User: I have an 88-residue minibinder designed against chorismate lyase from Pseudomonadota.

Target: MRTKRIGKWLLEPELRMHLNNAEDLSWLLEDGSITQKISGMAIFQLEIIRDQLGLASMNEYWALGLFPQPVRVREVILSGNNQPMVYAKSIIPFSTSSKGYPELEKIGSKPLGDLIFTSDLFIKESRMFAPFIKHGDPSKVWGRRTNYSVQGYPFSIMEVFL

Starting design: NKFKDKLEKIFDEQVALLASPKHHIRALKRVLKKKKKLYKDIKNGPDSDDPDERRLKIKMLKYLLAAMPLAKIEIAIRLARGGSPNDD

Modelled complex:
Amino acid sequence: MRTKRIGKWLLEPELRMHLNNAEDLSWLLEDGSITQKISGMAIFQLEIIRDQLGLASMNEYWALGLFPQPVRVREVILSGNNQPMVYAKSIIPFSTSSKGYPELEKIGSKPLGDLIFTSDLFIKESRMFAPFIKHGDPSKVWGRRTNYSVQGYPFSIMEVFL
Amino acid sequence: NKFKDKLEKIFDEQVALLASPKHHIRALKRVLKKKKKLYKDIKNGPDSDDPDERRLKIKMLKYLLAAMPLAKIEIAIRLARGGSPNDD
Repeated sequence: MRTKRIGKWLLEPELRMHLNNAEDLSWLLEDGSITQKISGMAIFQLEIIRDQLGLASMNEYWALGLFPQPVRVREVILSGNNQPMVYAKSIIPFSTSSKGYPELEKIGSKPLGDLIFTSDLFIKESRMFAPFIKHGDPSKVWGRRTNYSVQGYPFSIMEVFL
Repeated sequence: NKFKDKLEKIFDEQVALLASPKHHIRALKRVLKKKKKLYKDIKNGPDSDDPDERRLKIKMLKYLLAAMPLAKIEIAIRLARGGSPNDD
């Protein structure tokens, strides 16, 4: 399931001016593991849509302070009780997985959140929010993009709450 | 800035072509041509007195220089995989 951003990236104060729904904000502002949040209320599943060498968009490179280069592009669906709940897209430069944190190369079918929240080496550098639509569905949903670093090497995770 | 908007559109076009199962050789060549034209337009455009606009100009030029070899490599890979120079 693919999503398309339909607005600009917002900081948290700007998000709160556009969105006052407590449930949506609870997900968007969750500081912990989204995987654990789903697991606390449902039987968790992860489906890999794509995990391959590719290119990011200019917006994605720009946000990470990177010039265009081949990167690992990982797209997953996080589900609870077989219901899709989160579309996640990660942009992982090869230097990050070869020098920053080599276990990223071996993540496989495991959620990245489990890796990030079990180590003190990951730093949340920034988080921004935006509205999205799902393919084939005109209703608006919300997502966030978190830029991390690990031992000085950057990567990002975008999460759209379906 | 209208140059930044054009740059984003060109990159979005390339990402869409890369996601397609079709070779899209002619379309990728058009994207490369658009990147070359945009580079010249930005480089030859007027210099701003605003330091932030000058830094933006330099960053856009560096982005385009980094992106052109990636487009050329992708065209070459698709030709090697049985694509035709005239594939749309």

How does it sit on the target?

Model: Its first and third helices meet a short target helix and the neighbouring loops. From the first, Lys4, Leu7, Glu8 and Phe11 gather around target Met58, while Leu18 reaches target Leu55. From the third, Leu56, Lys59 and Tyr63 rest against target Trp62, and Lys62, Ala66, Ala67 and Leu70 follow the target loop from Phe67 to Pro70. All structures and binding effects here are inferred by computation, not observed.

User: Could L56K cost the binder some of its grip?

Model: Yes, the predicted grip loosens. Binder Leu56 lies against target Trp62, and with lysine there the binder has no reliable placement. A charged tip probably suits the broad indole ring less well than leucine's hydrocarbon. The start remains the working design.

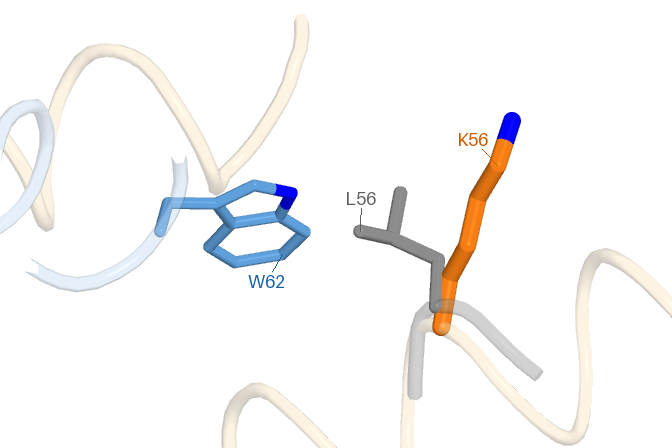
L56K beside target Trp62, with the old side chain gray, the new one orange and the target blue. In every panel, a dashed line is a polar contact in that particular model; the description keeps to bonds found in a majority of the models.

User: Is the L18V variant a stronger or weaker binder than the working design?

Model: Much stronger, as predicted. Leucine and valine both touch target Leu55 from the first helix, so the contacts alone don't explain the gain. The shorter side chain may let the helix settle closer. L18V joins the working design.

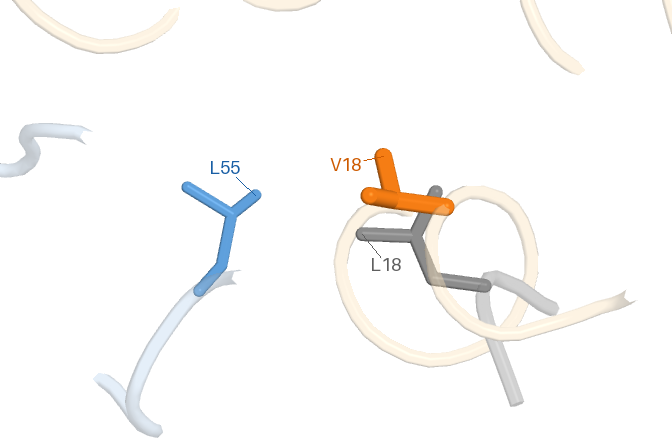
L18V next to target Leu55.

User: Is A66T likely to strengthen binding?

Model: No, it is predicted to weaken it greatly. Binder Ala66 sits against target Pro68, whereas threonine meets target Phe67 instead. Threonine branches right beside the backbone, which may strain the third helix or spoil its fit along the loop.

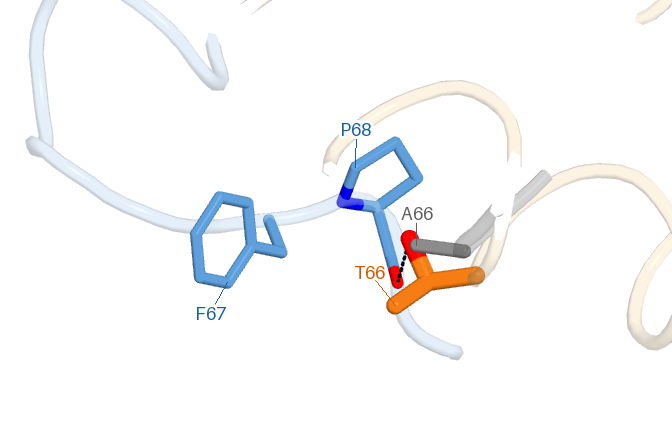
A66T with target Phe67 and Pro68.

User: Would Y63I make the binder hold the target any differently?

Model: Yes, far more weakly in the prediction. In the working design, Tyr63 nestles among target Met58, Tyr61, Trp62, Phe67 and Pro68, and hydrogen-bonds to the backbone of target Trp62 and Leu66. The isoleucine variant finds no dependable pose, suggesting that hydrophobicity cannot replace the reach and flat face of a ring.

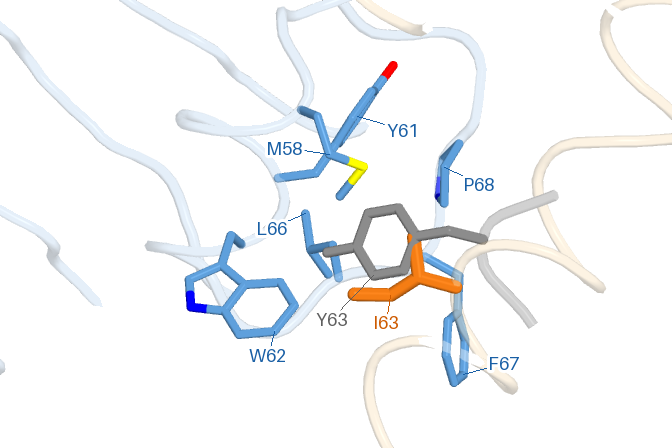
Y63I among target Met58, Tyr61, Trp62, Leu66, Phe67 and Pro68.

User: Could Y63S loosen the grip?

Model: Yes, the modelled grip loosens sharply, and the binder's position becomes uncertain. Serine keeps a hydroxyl, but is probably too short to reach the target backbone or fill the space the ring occupies.

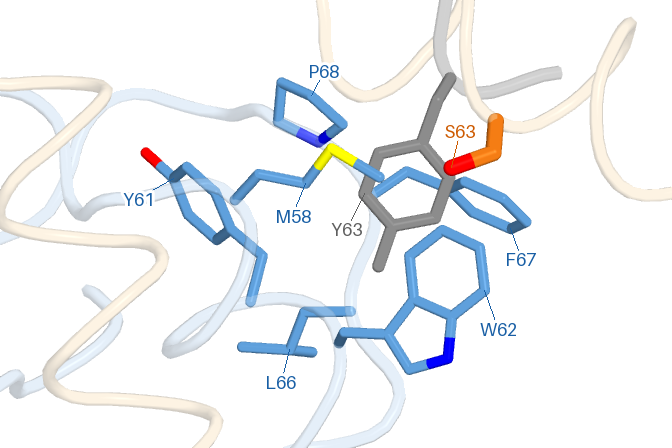
Y63S laid onto the working design's pose, near target Met58, Trp62 and Pro68.

User: Does L56H give a stronger or weaker binder?

Model: A much weaker one, by prediction. Histidine gives up leucine's contact with target Trp62 and finds no lasting partner, while binder Leu70 loses target Gln69. Together with the lysine result, this suggests that position 56 needs a nonpolar side chain.

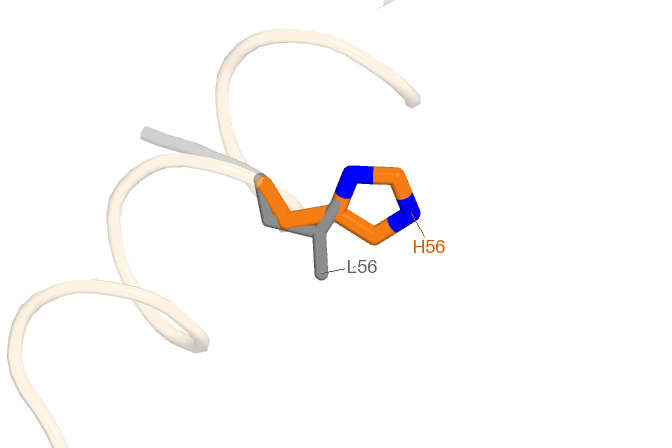
L56H with the earlier binder laid onto the new pose and no target residue near enough to draw.

User: Is F11Y likely to improve binding?

Model: No, a large loss is expected. Binder Phe11 contacts target Ser57, Met58, Tyr61 and Pro68, and the tyrosine variant cannot be placed with confidence. The added hydroxyl lengthens the side chain, perhaps beyond what this space can hold.

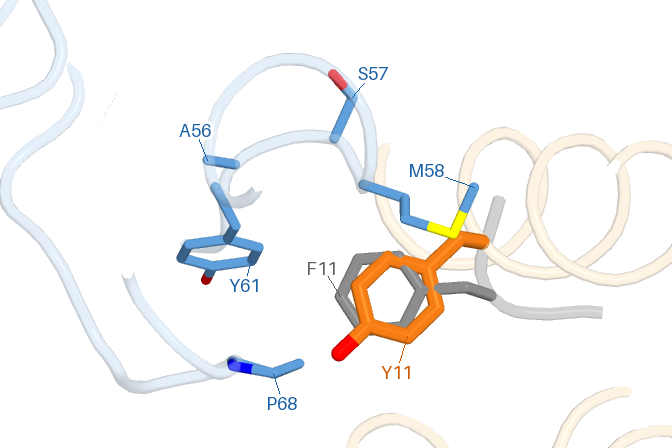
F11Y near target Ala56, Ser57, Met58, Tyr61 and Pro68.

User: Would Y63Q change how well it binds?

Model: Yes, computed binding is far weaker, with no convincing arrangement of the complex. Glutamine can form hydrogen bonds, but its flexible, polar side chain seems a poor substitute for a ring amid the target's methionine, proline and aromatic residues.

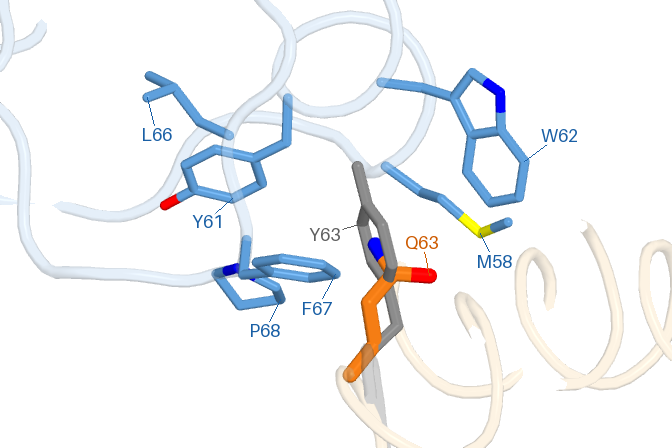
Y63Q laid onto the working design's pose, near target Tyr61, Trp62 and Phe67.

User: Could K59D cost some grip?

Model: Yes, a great deal in the model. Binder Lys59 leans on target Trp62, and the aspartate variant has no trustworthy pose. Lysine offers a long hydrocarbon stem and a positive charge, both compatible with an aromatic face. Short, negative aspartate offers neither, which may explain the loss.

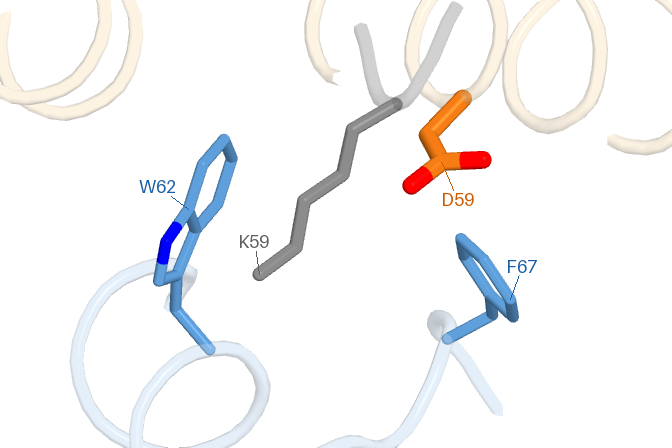
K59D laid onto the working design's pose, beside target Trp62 and Phe67.

User: Is the Y63F variant stronger or weaker than the working design?

Model: Much stronger, the prediction says. Phenylalanine keeps all of the ring's packing partners but drops the hydroxyl's backbone hydrogen bonds. Meanwhile, binder Asp12 gains contact with target Ser57 and a hydrogen bond to the backbone of target Met58, and binder Met60 reaches target Trp62. Burying the hydroxyl may cost more than its bonds repay, or removing it may let both helices seat better. The working design now carries L18V and Y63F.

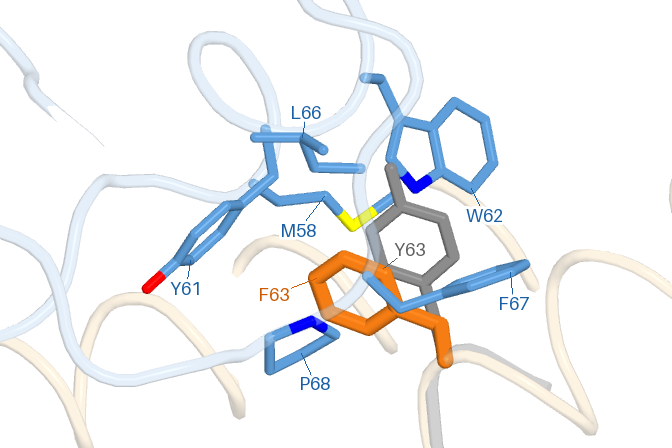
Y63F among target Met58, Tyr61, Trp62, Leu66, Phe67 and Pro68.

User: Is E8V likely to strengthen binding?

Model: No, it is expected to weaken it. Valine still touches target Met58, as glutamate does, but binder Lys4 loses that residue and binder Asp12 loses its links to target Ser57 and Met58. Valine is less at home in a helix and may shift these neighbours.

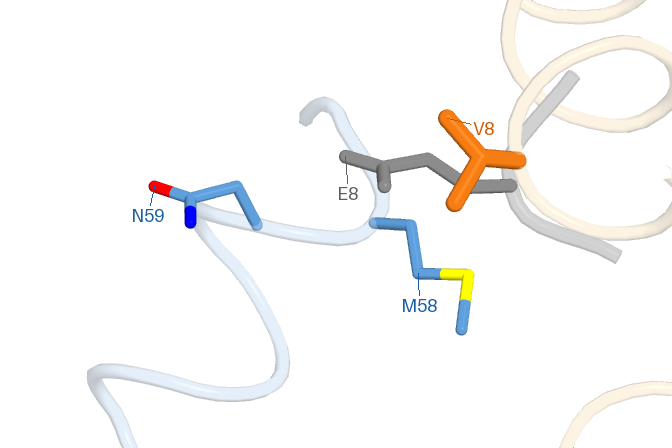
E8V beside target Met58 and Asn59.

User: Would the E8W candidate bind any differently?

Model: Yes, far more weakly as modelled. Where binder Glu8 rests against target Met58, tryptophan leaves the whole placement in doubt, possibly through crowding. With both hydrophobic replacements faring worse, this position may prefer a flexible, polar side chain.

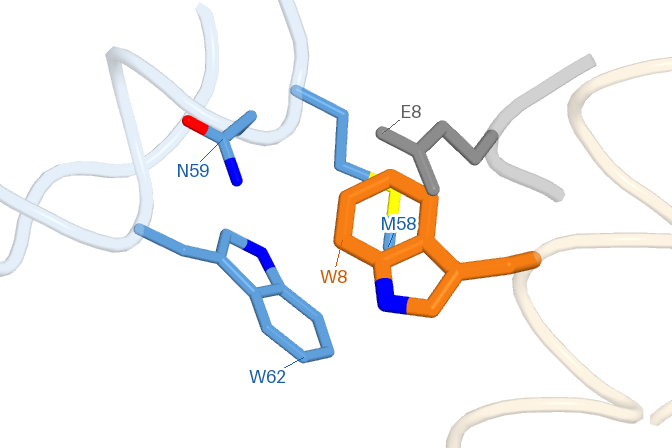
E8W laid onto the working design's pose, near target Met58, Asn59 and Trp62.

User: Could F11A reduce the binder's grip?

Model: Yes, the predicted grip slackens. Alanine keeps none of phenylalanine's contacts with target Ser57, Met58, Tyr61 and Pro68. Binder Lys4 also loses target Trp62, and binder Asp12 parts from target Ser57 and Met58. A methyl group is probably too small to bridge the gap.

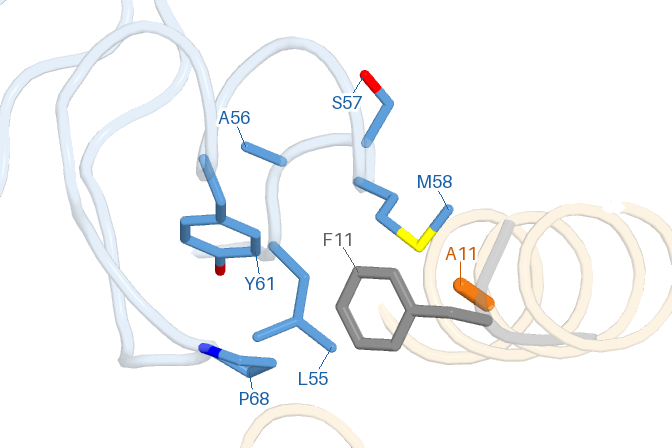
F11A near target Ser57, Met58, Tyr61 and Pro68.

User: Is the F11H candidate a stronger or weaker binder?

Model: Stronger, by prediction. Of phenylalanine's partners, histidine keeps only target Ser57, but it adds a hydrogen bond to the backbone of target Ala56. The backbone of binder Ala19 also bonds to target Gln52. The same Lys4 and Asp12 contacts vanish as with alanine, so the new bonds plausibly make the difference, with a compact ring putting a polar atom within reach of the loop. F11H joins the working design.

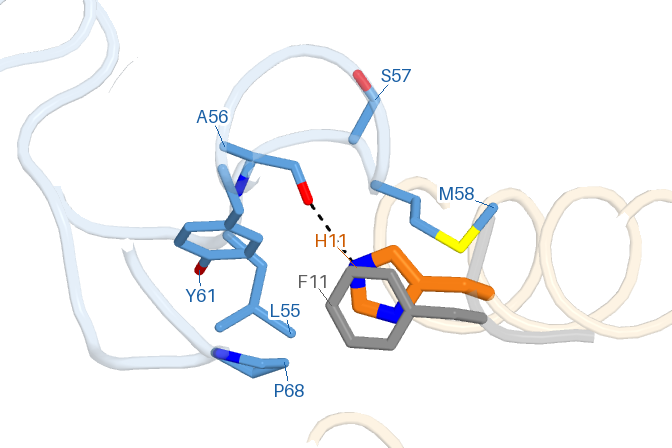
F11H near target Ala56, Ser57, Met58 and Tyr61.

User: Is F63N likely to tighten binding?

Model: No, computed binding falls steeply. Asparagine keeps target Met58 and Pro68 but loses the target's aromatic Tyr61, Trp62 and Phe67. Binder Lys4, Ala19 and Leu56 also lose target Met58, Gln52 and Trp62, respectively. The ring at position 63 appears to steady contacts on both helices.

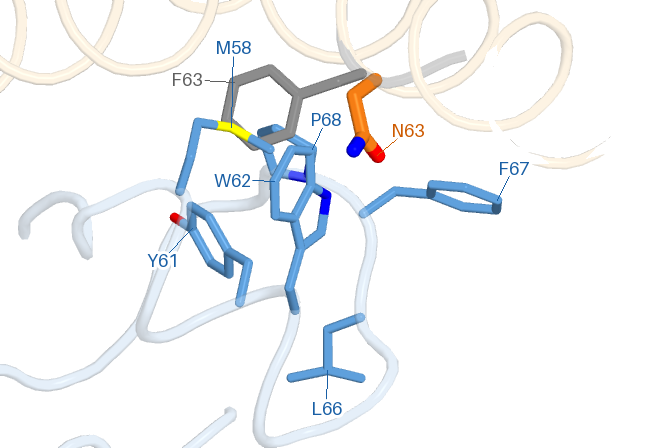
F63N among target Met58, Tyr61, Trp62, Phe67 and Pro68.

User: Would A66Y leave binding any different?

Model: No, it is predicted to be essentially the same. Tyrosine keeps alanine's contact with target Pro68 and adds target Phe67, without evident benefit. Since so large a residue is tolerated, threonine's trouble in the earlier design more likely comes from branching than size. The working design keeps Ala66.

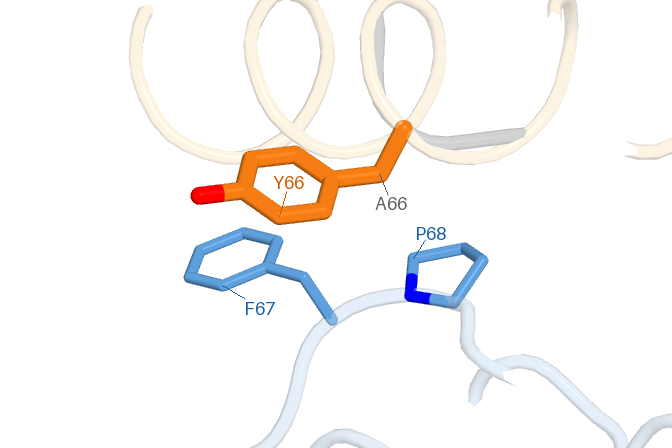
A66Y with target Phe67 and Pro68.

User: Which design comes out best overall?

Model: The one carrying L18V, Y63F and F11H. It is predicted to bind far better than the start, with a confidently modelled interface.

Final design: NKFKDKLEKIHDEQVALVASPKHHIRALKRVLKKKKKLYKDIKNGPDSDDPDERRLKIKMLKFLLAAMPLAKIEIAIRLARGGSPNDD

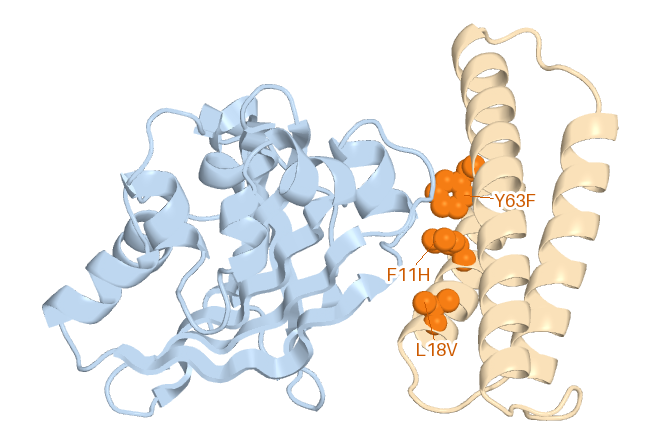
The final complex, with the target pale blue, the binder pale orange, and binder His11, Val18 and Phe63 as orange spheres.

User: What does this target want from a binder?

Model: The predictions favor phenylalanine at binder position 63, surrounded by target Met58, Tyr61, Trp62, Phe67 and Pro68. Beside it, they favor nonpolar Leu56 and long-stemmed Lys59 against target Trp62, with alanine sufficient at position 66 against target Pro68. On the first helix, they favor compact, hydrophobic Val18 against target Leu55, His11 bonding to the backbone of target Ala56, and Glu8 beside target Met58.

They disfavor the non-aromatic replacements tried at binder position 63, lysine or histidine at 56, aspartate at 59, threonine at 66, valine or tryptophan at 8, and alanine or tyrosine at 11. Polar groups seem to need precise placement: histidine's ring is preferred at 11, while the ring at 63 does better without its hydroxyl.